Designing a minibinder against a PAS domain-containing protein from Kiloniella

Target sequence: MEQYADLDNLSPPVLGVYKYWLTLPKCAGLPLKSSLDPVDIPTEHLPHVFLVQLEENPFAALIRLQGTYINHSIGEYFTNKYIDESTFGESATAILAGYEEAAQKRVAYVSHEEVYGISGQIMLVEAIHLPMVDEEGNVNYFLGALSRISGATNHDHEFRGRRWDVKAVSNIA

Starting binder: MSILEIARRIVEEYAKDNGIDEAEAIKELIFDFFMNPGDDDDDDEEFNEELVRAMKLIYKELIEEQ

Predicted complex (target, then binder):
Amino acid sequence: MEQYADLDNLSPPVLGVYKYWLTLPKCAGLPLKSSLDPVDIPTEHLPHVFLVQLEENPFAALIRLQGTYINHSIGEYFTNKYIDESTFGESATAILAGYEEAAQKRVAYVSHEEVYGISGQIMLVEAIHLPMVDEEGNVNYFLGALSRISGATNHDHEFRGRRWDVKAVSNIA
Amino acid sequence: MSILEIARRIVEEYAKDNGIDEAEAIKELIFDFFMNPGDDDDDDEEFNEELVRAMKLIYKELIEEQ
């Protein structure tokens, strides 16, 4: 995990949410979840946003919010669902491990993922994962943004993502 | 009816229905617009953005009066 993201190459929604996250008040060096306010997120980026709530003992990740751009792009509606086999299939283990490691190390990261559709379509997405803390400084959420950067589009909502392959992970310096 | 008038009516009704003030209602409504995938496959993203922009204007007026 020594690779760092090139901020100049981030897609606009990813960069915009990252910049918003940088403006938030902090506890123990990371932005407070309680300061998150959708009114302050640029309106054009809101459909790209997702929010993940972490649980402990055992470690789990619950998708609290999934923006409509993401719903339409991947053809899957995961708000209030866990990251597990029912949502991400065999990919869930790797995705959860990424969140658990980032939470333990208290780092933000960018992932690039190939999403495979039912008919063999491939979509490449870029997502950012930004840790947020409670009032005690413990990482309890990740704020994120996702953008399609190449490949299949969900014209008329026919794309349905079935498998997610993480192709690259980069820390944010 | 203008977008602003539509937004105000939605905010007022939501606040009353949920027993919360209008500023809090706006925060919940902005999330609801992002999380309302079951309404129809043909959601008008441009109209929804204009509604959210109008709700943000209403929100700013509300917090400036506090």

All structures and effects described here were computed, with each outcome resting on how a modelled interface was rated rather than on a measurement.

Round 1. The replacement V52N, in the binder's third helix, was predicted to be harmful. V52 had packed against target T43, whereas the asparagine variant could not be placed on the target with confidence. A polar amide is probably a poor substitute for valine against a threonine methyl group. The starting design remained the incumbent.

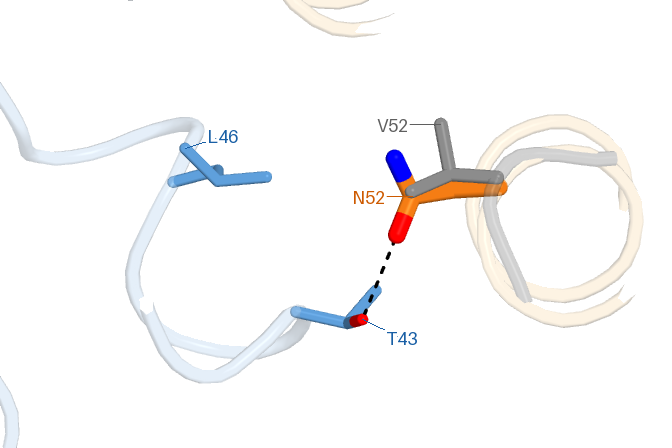
V52N beside target T43 and L46, with the old side chain in gray, the new one in orange and target residues in blue. In every panel, a dashed line is a polar contact in that particular model; the text goes by what most predictions agree on, which may be fewer bonds.

Round 2. I30K, in the second helix, gave a predicted loss and was dropped. The isoleucine had rested on target P38, V39 and L46, and with lysine no reliable binding mode emerged. Burying a charge against these nonpolar side chains would be costly, which may explain the result.

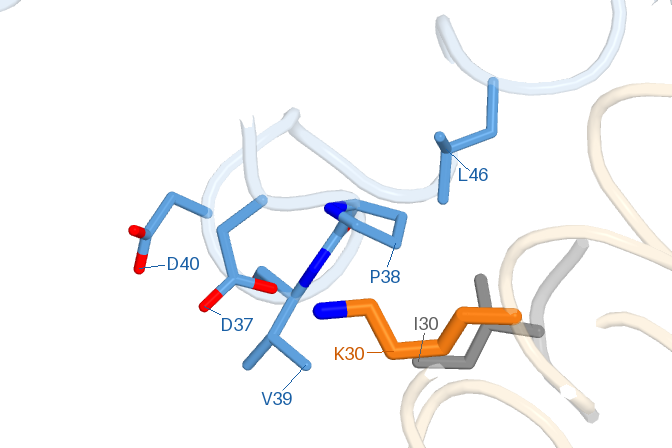
I30K near target P38, V39 and L46, with the variant superimposed on the earlier design's pose.

Round 3. K56R, in the third helix, was predicted to bind more weakly. The lysine had packed on target V39 and hydrogen-bonded to T43 and the backbone of V39 and I41. Arginine kept the charge but left the complex uncertain, suggesting that this site suits a compact ammonium group better than a broad, flat guanidinium. K56 stayed.

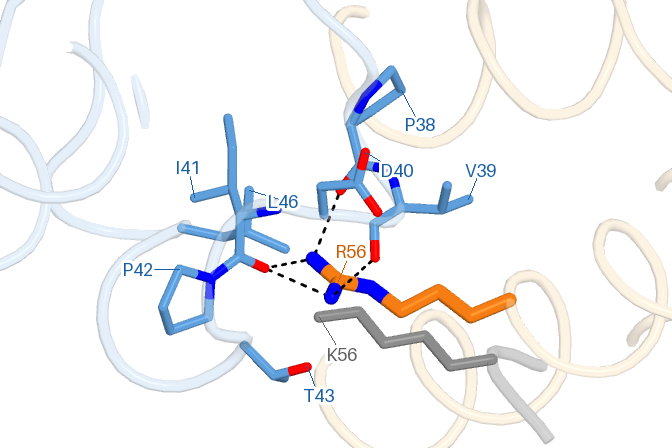
K56R with target V39, I41 and T43.

Round 4. I30F, D41E and V52F were made together, and the predicted effect was negative. The original residues had touched the target's P38/V39/L46 patch, H157 and T43, respectively, but the variant had no dependable placement. The aromatic rings may have crowded the interface, although no single replacement could be blamed. None was kept.

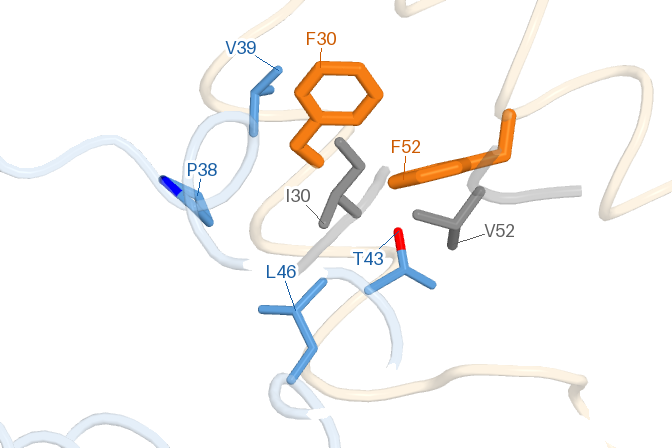
I30F and V52F near target P38, V39, T43 and L46.

Round 5. On its own, D41E was predicted to be harmless, with no gain to justify keeping it. In the binder's acidic loop, D41 had packed on target H157, while glutamate found no consistent partner. That contact therefore seemed dispensable, and suspicion for the previous round's loss shifted to the phenylalanines.

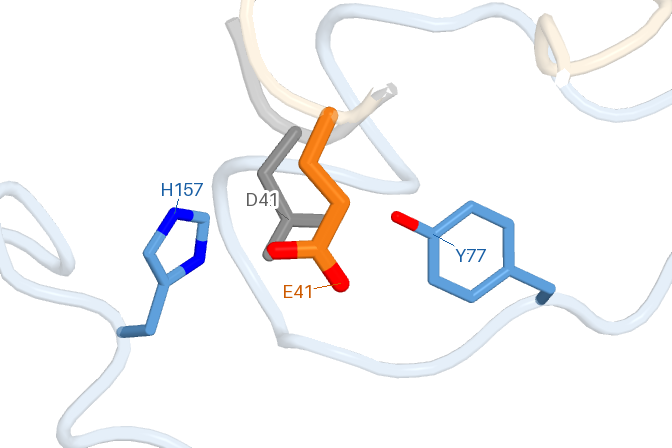
D41E with target Y77 and H157.

Round 6. The combination I30V, F31T and K56E was predicted to be damaging and was discarded. I30 and F31 had together covered target P38, V39, L46 and L65, with K56 supplying hydrogen bonds nearby; afterwards the model could not settle on a complex. Smaller side chains offer less surface, and glutamate cannot donate to backbone carbonyls, so several causes were plausible.

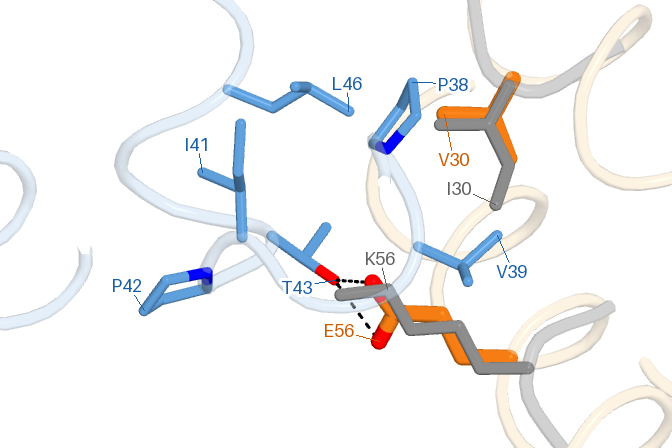
K56E and I30V near target P38, V39, I41, T43 and L46.

Round 7. E49L, in the third helix, brought a predicted gain. Glutamate had packed only on target T43, whereas leucine reached P47 as well. A nonpolar side chain probably suits the threonine methyl and proline ring better than a carboxylate does, though the P47 contact came and went in later models. This design became the incumbent.

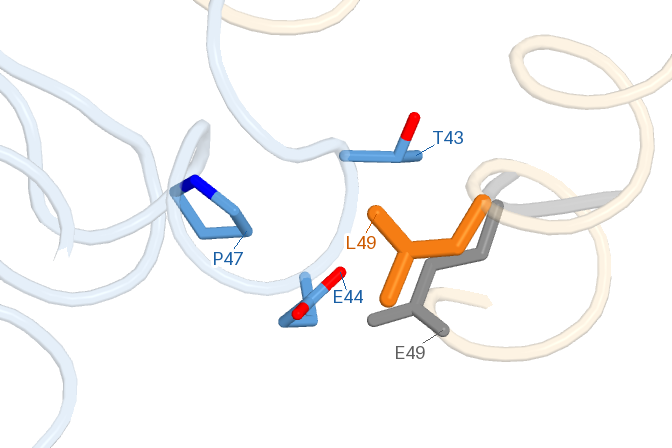
E49L with target T43, E44 and P47.

Round 8. For K56L the predicted effect was negative, and the lysine was retained. Leucine could in principle pack on target V39, but it cannot make lysine's hydrogen bonds to V39, I41 and T43, and no trustworthy complex was obtained. Taken with K56R, this suggested that neither hydrophobicity nor charge alone was enough here.

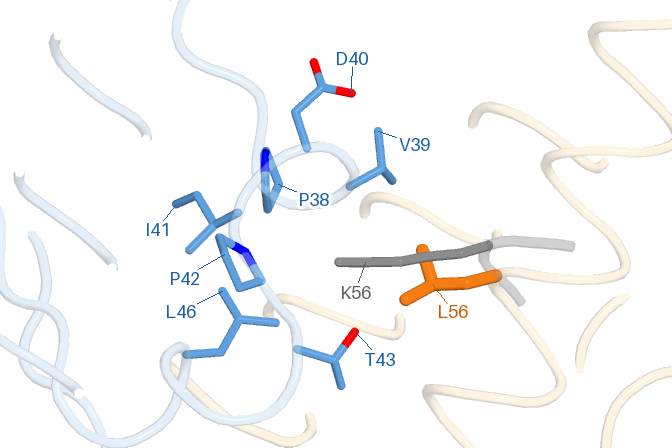
K56L with target V39, I41 and T43.

Round 9. F31W, in the second helix, was predicted to bind far more tightly. Phenylalanine had packed on target P38 and L65; tryptophan held both and extended to L36. The larger indole apparently filled more of the hydrophobic surface between the target's loop and strand. The new incumbent carried both E49L and F31W.

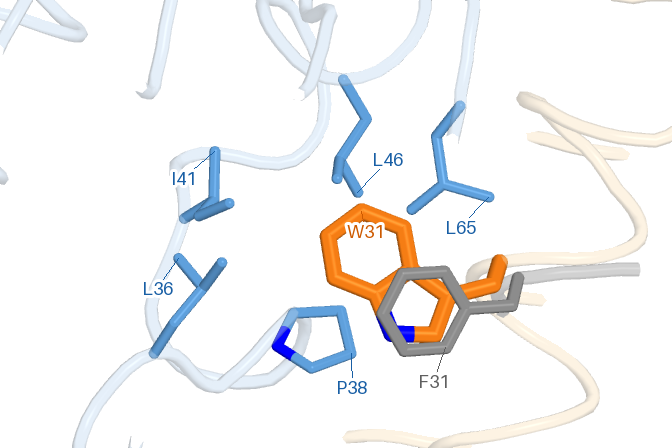
F31W with target L36, P38 and L65.

Round 10. L57V was predicted to be tolerated, leaving the outcome about the same. Neither side chain at this third-helix position made steady contact with the target, so shortening it presumably mattered little to the interface. The incumbent kept its leucine.

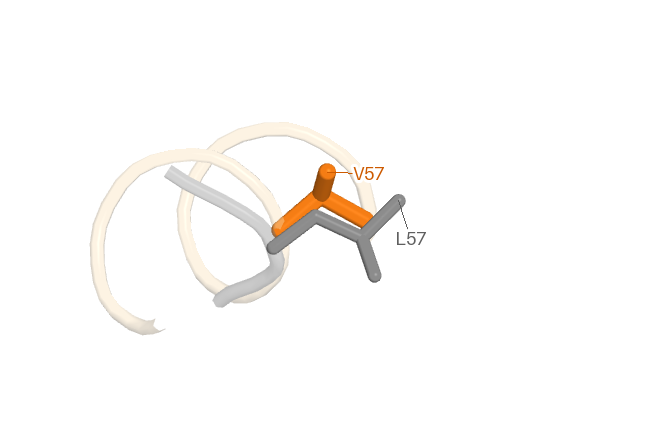
L57V, with no target residue close enough to be drawn.

Round 11. W31M, N36T and D41L together produced a predicted loss and were not adopted. Methionine still packed on target P38 and L65 but gave up L36. In the binder's loop, T36 grazed target T68, and L41 brushed H72 just as D41 had in the incumbent. Binder K27 also shifted its packing from target D37 to V39. Losing the indole was a likely cause, but was not tested alone here.

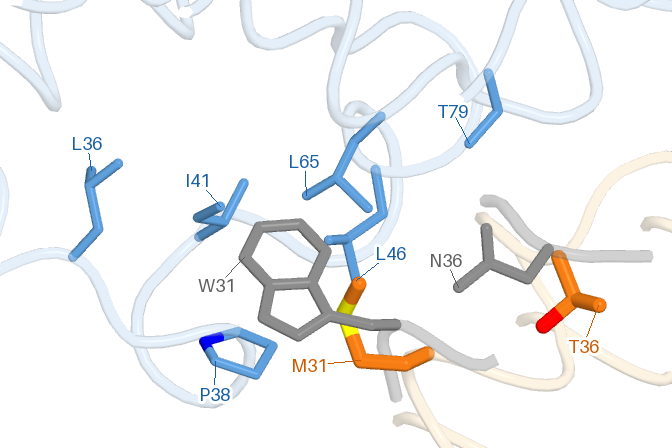
W31M and N36T near target L36, P38, L65 and T79.

Round 12. N36H had essentially no predicted effect. The loop asparagine had no regular partner, and histidine only skimmed target T68, probably too lightly to matter. The incumbent was unchanged.

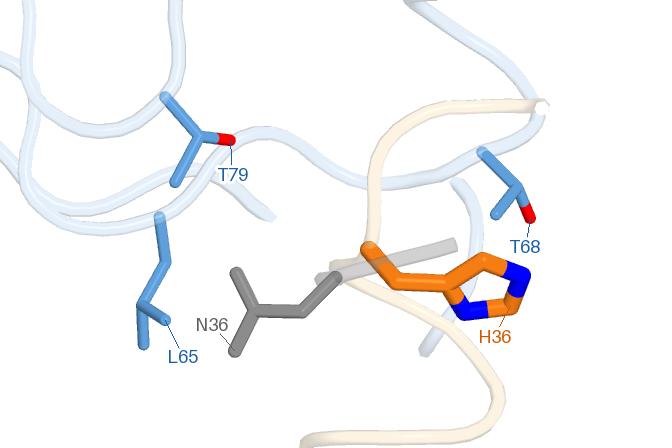
N36H with target L65, T68 and T79.

Round 13. M35G, at the end of the second helix, was predicted to be harmless but no improvement, and was set aside. Methionine had packed on target V49, L65, Q66 and G67. Glycine lost all of this and made a backbone hydrogen bond to target T79. Either the new bond compensated, or the methionine had contributed less than its contacts implied.

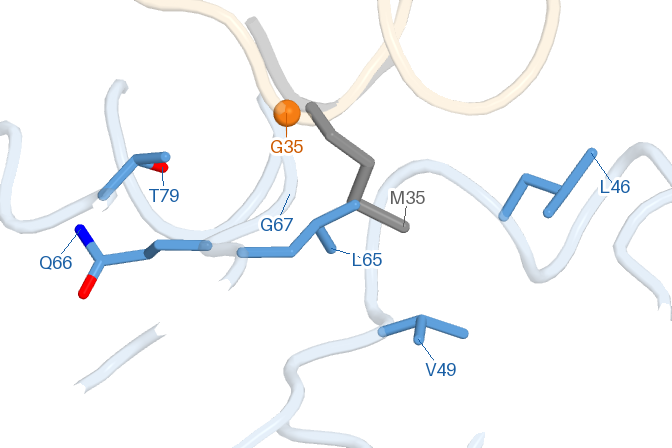
M35G with target V49, L65, Q66, G67 and T79.

Round 14. With W31Y, the binder was predicted to bind more weakly, so tryptophan stayed. Tyrosine packed on target L65 but lost L36 and P38, and binder M35 lost its contact with target G67. Aromatic character alone was evidently insufficient; the smaller ring and its polar hydroxyl may both fit this patch poorly.

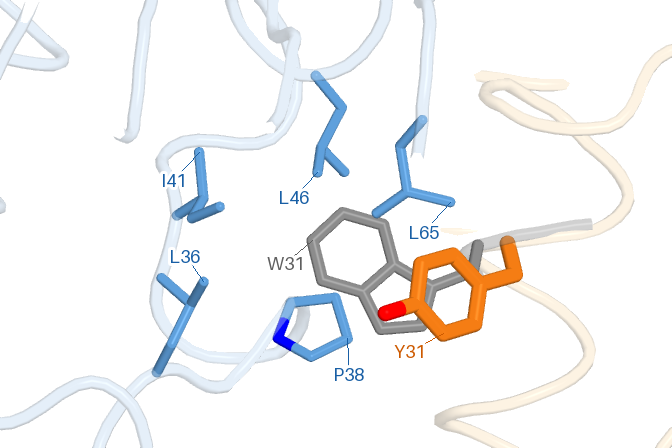
W31Y with target L36, P38 and L65.

Round 15. K27R, I30L and F34V, all in the second helix, were predicted to be harmful as a set. Arginine still touched target D37 but lost lysine's salt bridge to it and the packing on P38. L30 kept target P38 and V39 but not L46. V34 lost phenylalanine's packing on target L46 and P47 and the backbone hydrogen bond to T68, which it now only grazed. Binder L49 regained target P47, but that did not offset losses whose individual costs remained unknown. The incumbent stood.

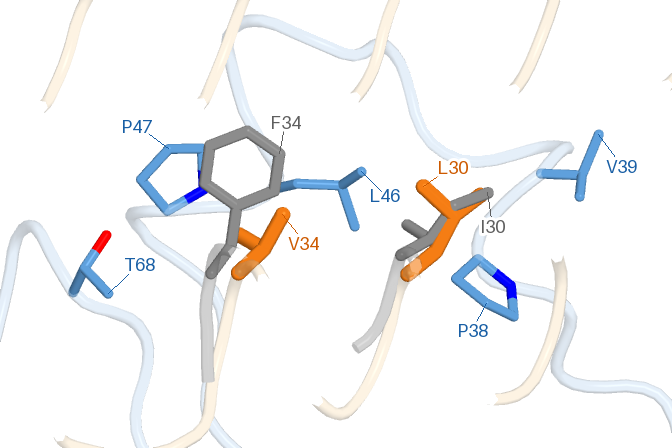
F34V and I30L near target P38, V39, L46, P47 and T68.

Round 16. W31N gave a large predicted loss and was rejected. Where tryptophan had covered target L36, P38 and L65, asparagine made only glancing contact with P38 and L65. Binder M35 lost target G67, while binder E45 and L49 picked up P47. A short, polar side chain probably left the hydrophobic patch largely uncovered, consistent with the preference for the indole over tyrosine.

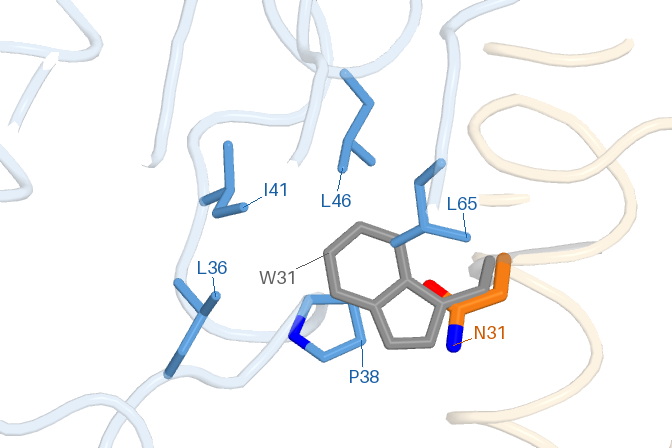
W31N with target L36, P38 and L65.

Round 17. F34I, M35G and E45D together were predicted to be advantageous. Isoleucine preserved phenylalanine's packing on target L46 and P47 and the backbone hydrogen bond to T68. Glycine traded methionine's packing for light contacts with target L65, Q66, N71 and T79. In the third helix, E45 had merely brushed target P47, whereas D45 packed on and hydrogen-bonded to H72. Binder W31 gained target L51 and binder L49 regained P47, while binder I30 lost L46. The smaller side chains may have let the helices settle differently, but M35G alone had been neutral and the other replacements were never isolated, so the gain belonged to the set. All were carried forward.

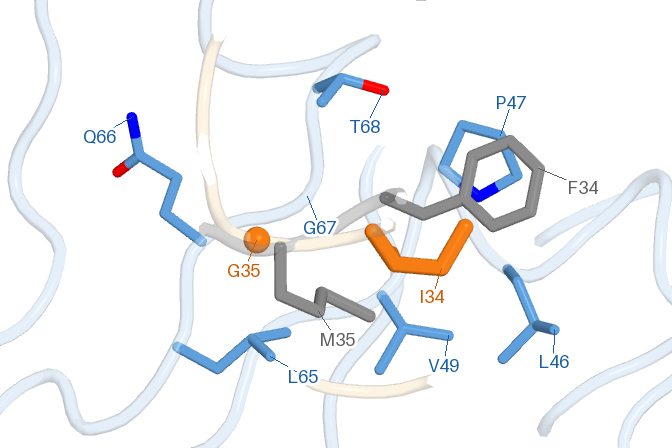
M35G and F34I near target L46, P47, L65, Q66 and T68.

That design was the best of the run. It carried F31W, F34I, M35G, E45D and E49L, had a confidently modelled interface, and was predicted to bind far more tightly than the starting binder.

Final binder: MSILEIARRIVEEYAKDNGIDEAEAIKELIWDFIGNPGDDDDDDDEFNLELVRAMKLIYKELIEEQ

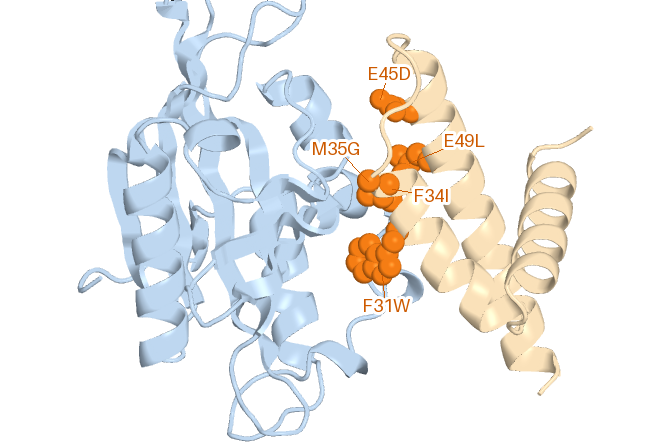
The final complex, with the target in pale blue, the binder in pale orange and side chains that differ from the start as orange spheres.

The predictions favor a binder that covers this target's hydrophobic surface and anchors the edges with specific polar contacts. The clearest preference is for tryptophan at binder position 31, against target L36, P38, L51 and L65. Around it, they favor nonpolar side chains: I30 on target P38 and V39, phenylalanine or isoleucine at 34 on target L46 and P47, and L49 and V52 near target T43.

Among the polar contacts, the best supported is binder K56, hydrogen-bonded to target T43 and the backbone of V39 and I41. The favored design also has a salt bridge from binder K27 to target D37, a backbone bond from binder I34 to target T68, and hydrogen bonds from binder D42 and D45 to target H72, though none was tested in isolation. Binder positions 35, 36, 41 and 57 each accepted a replacement with little predicted effect. The predictions argue against a charge at binder position 30, an amide at 52, smaller or more polar substitutes for W31, and replacing K56, even with arginine.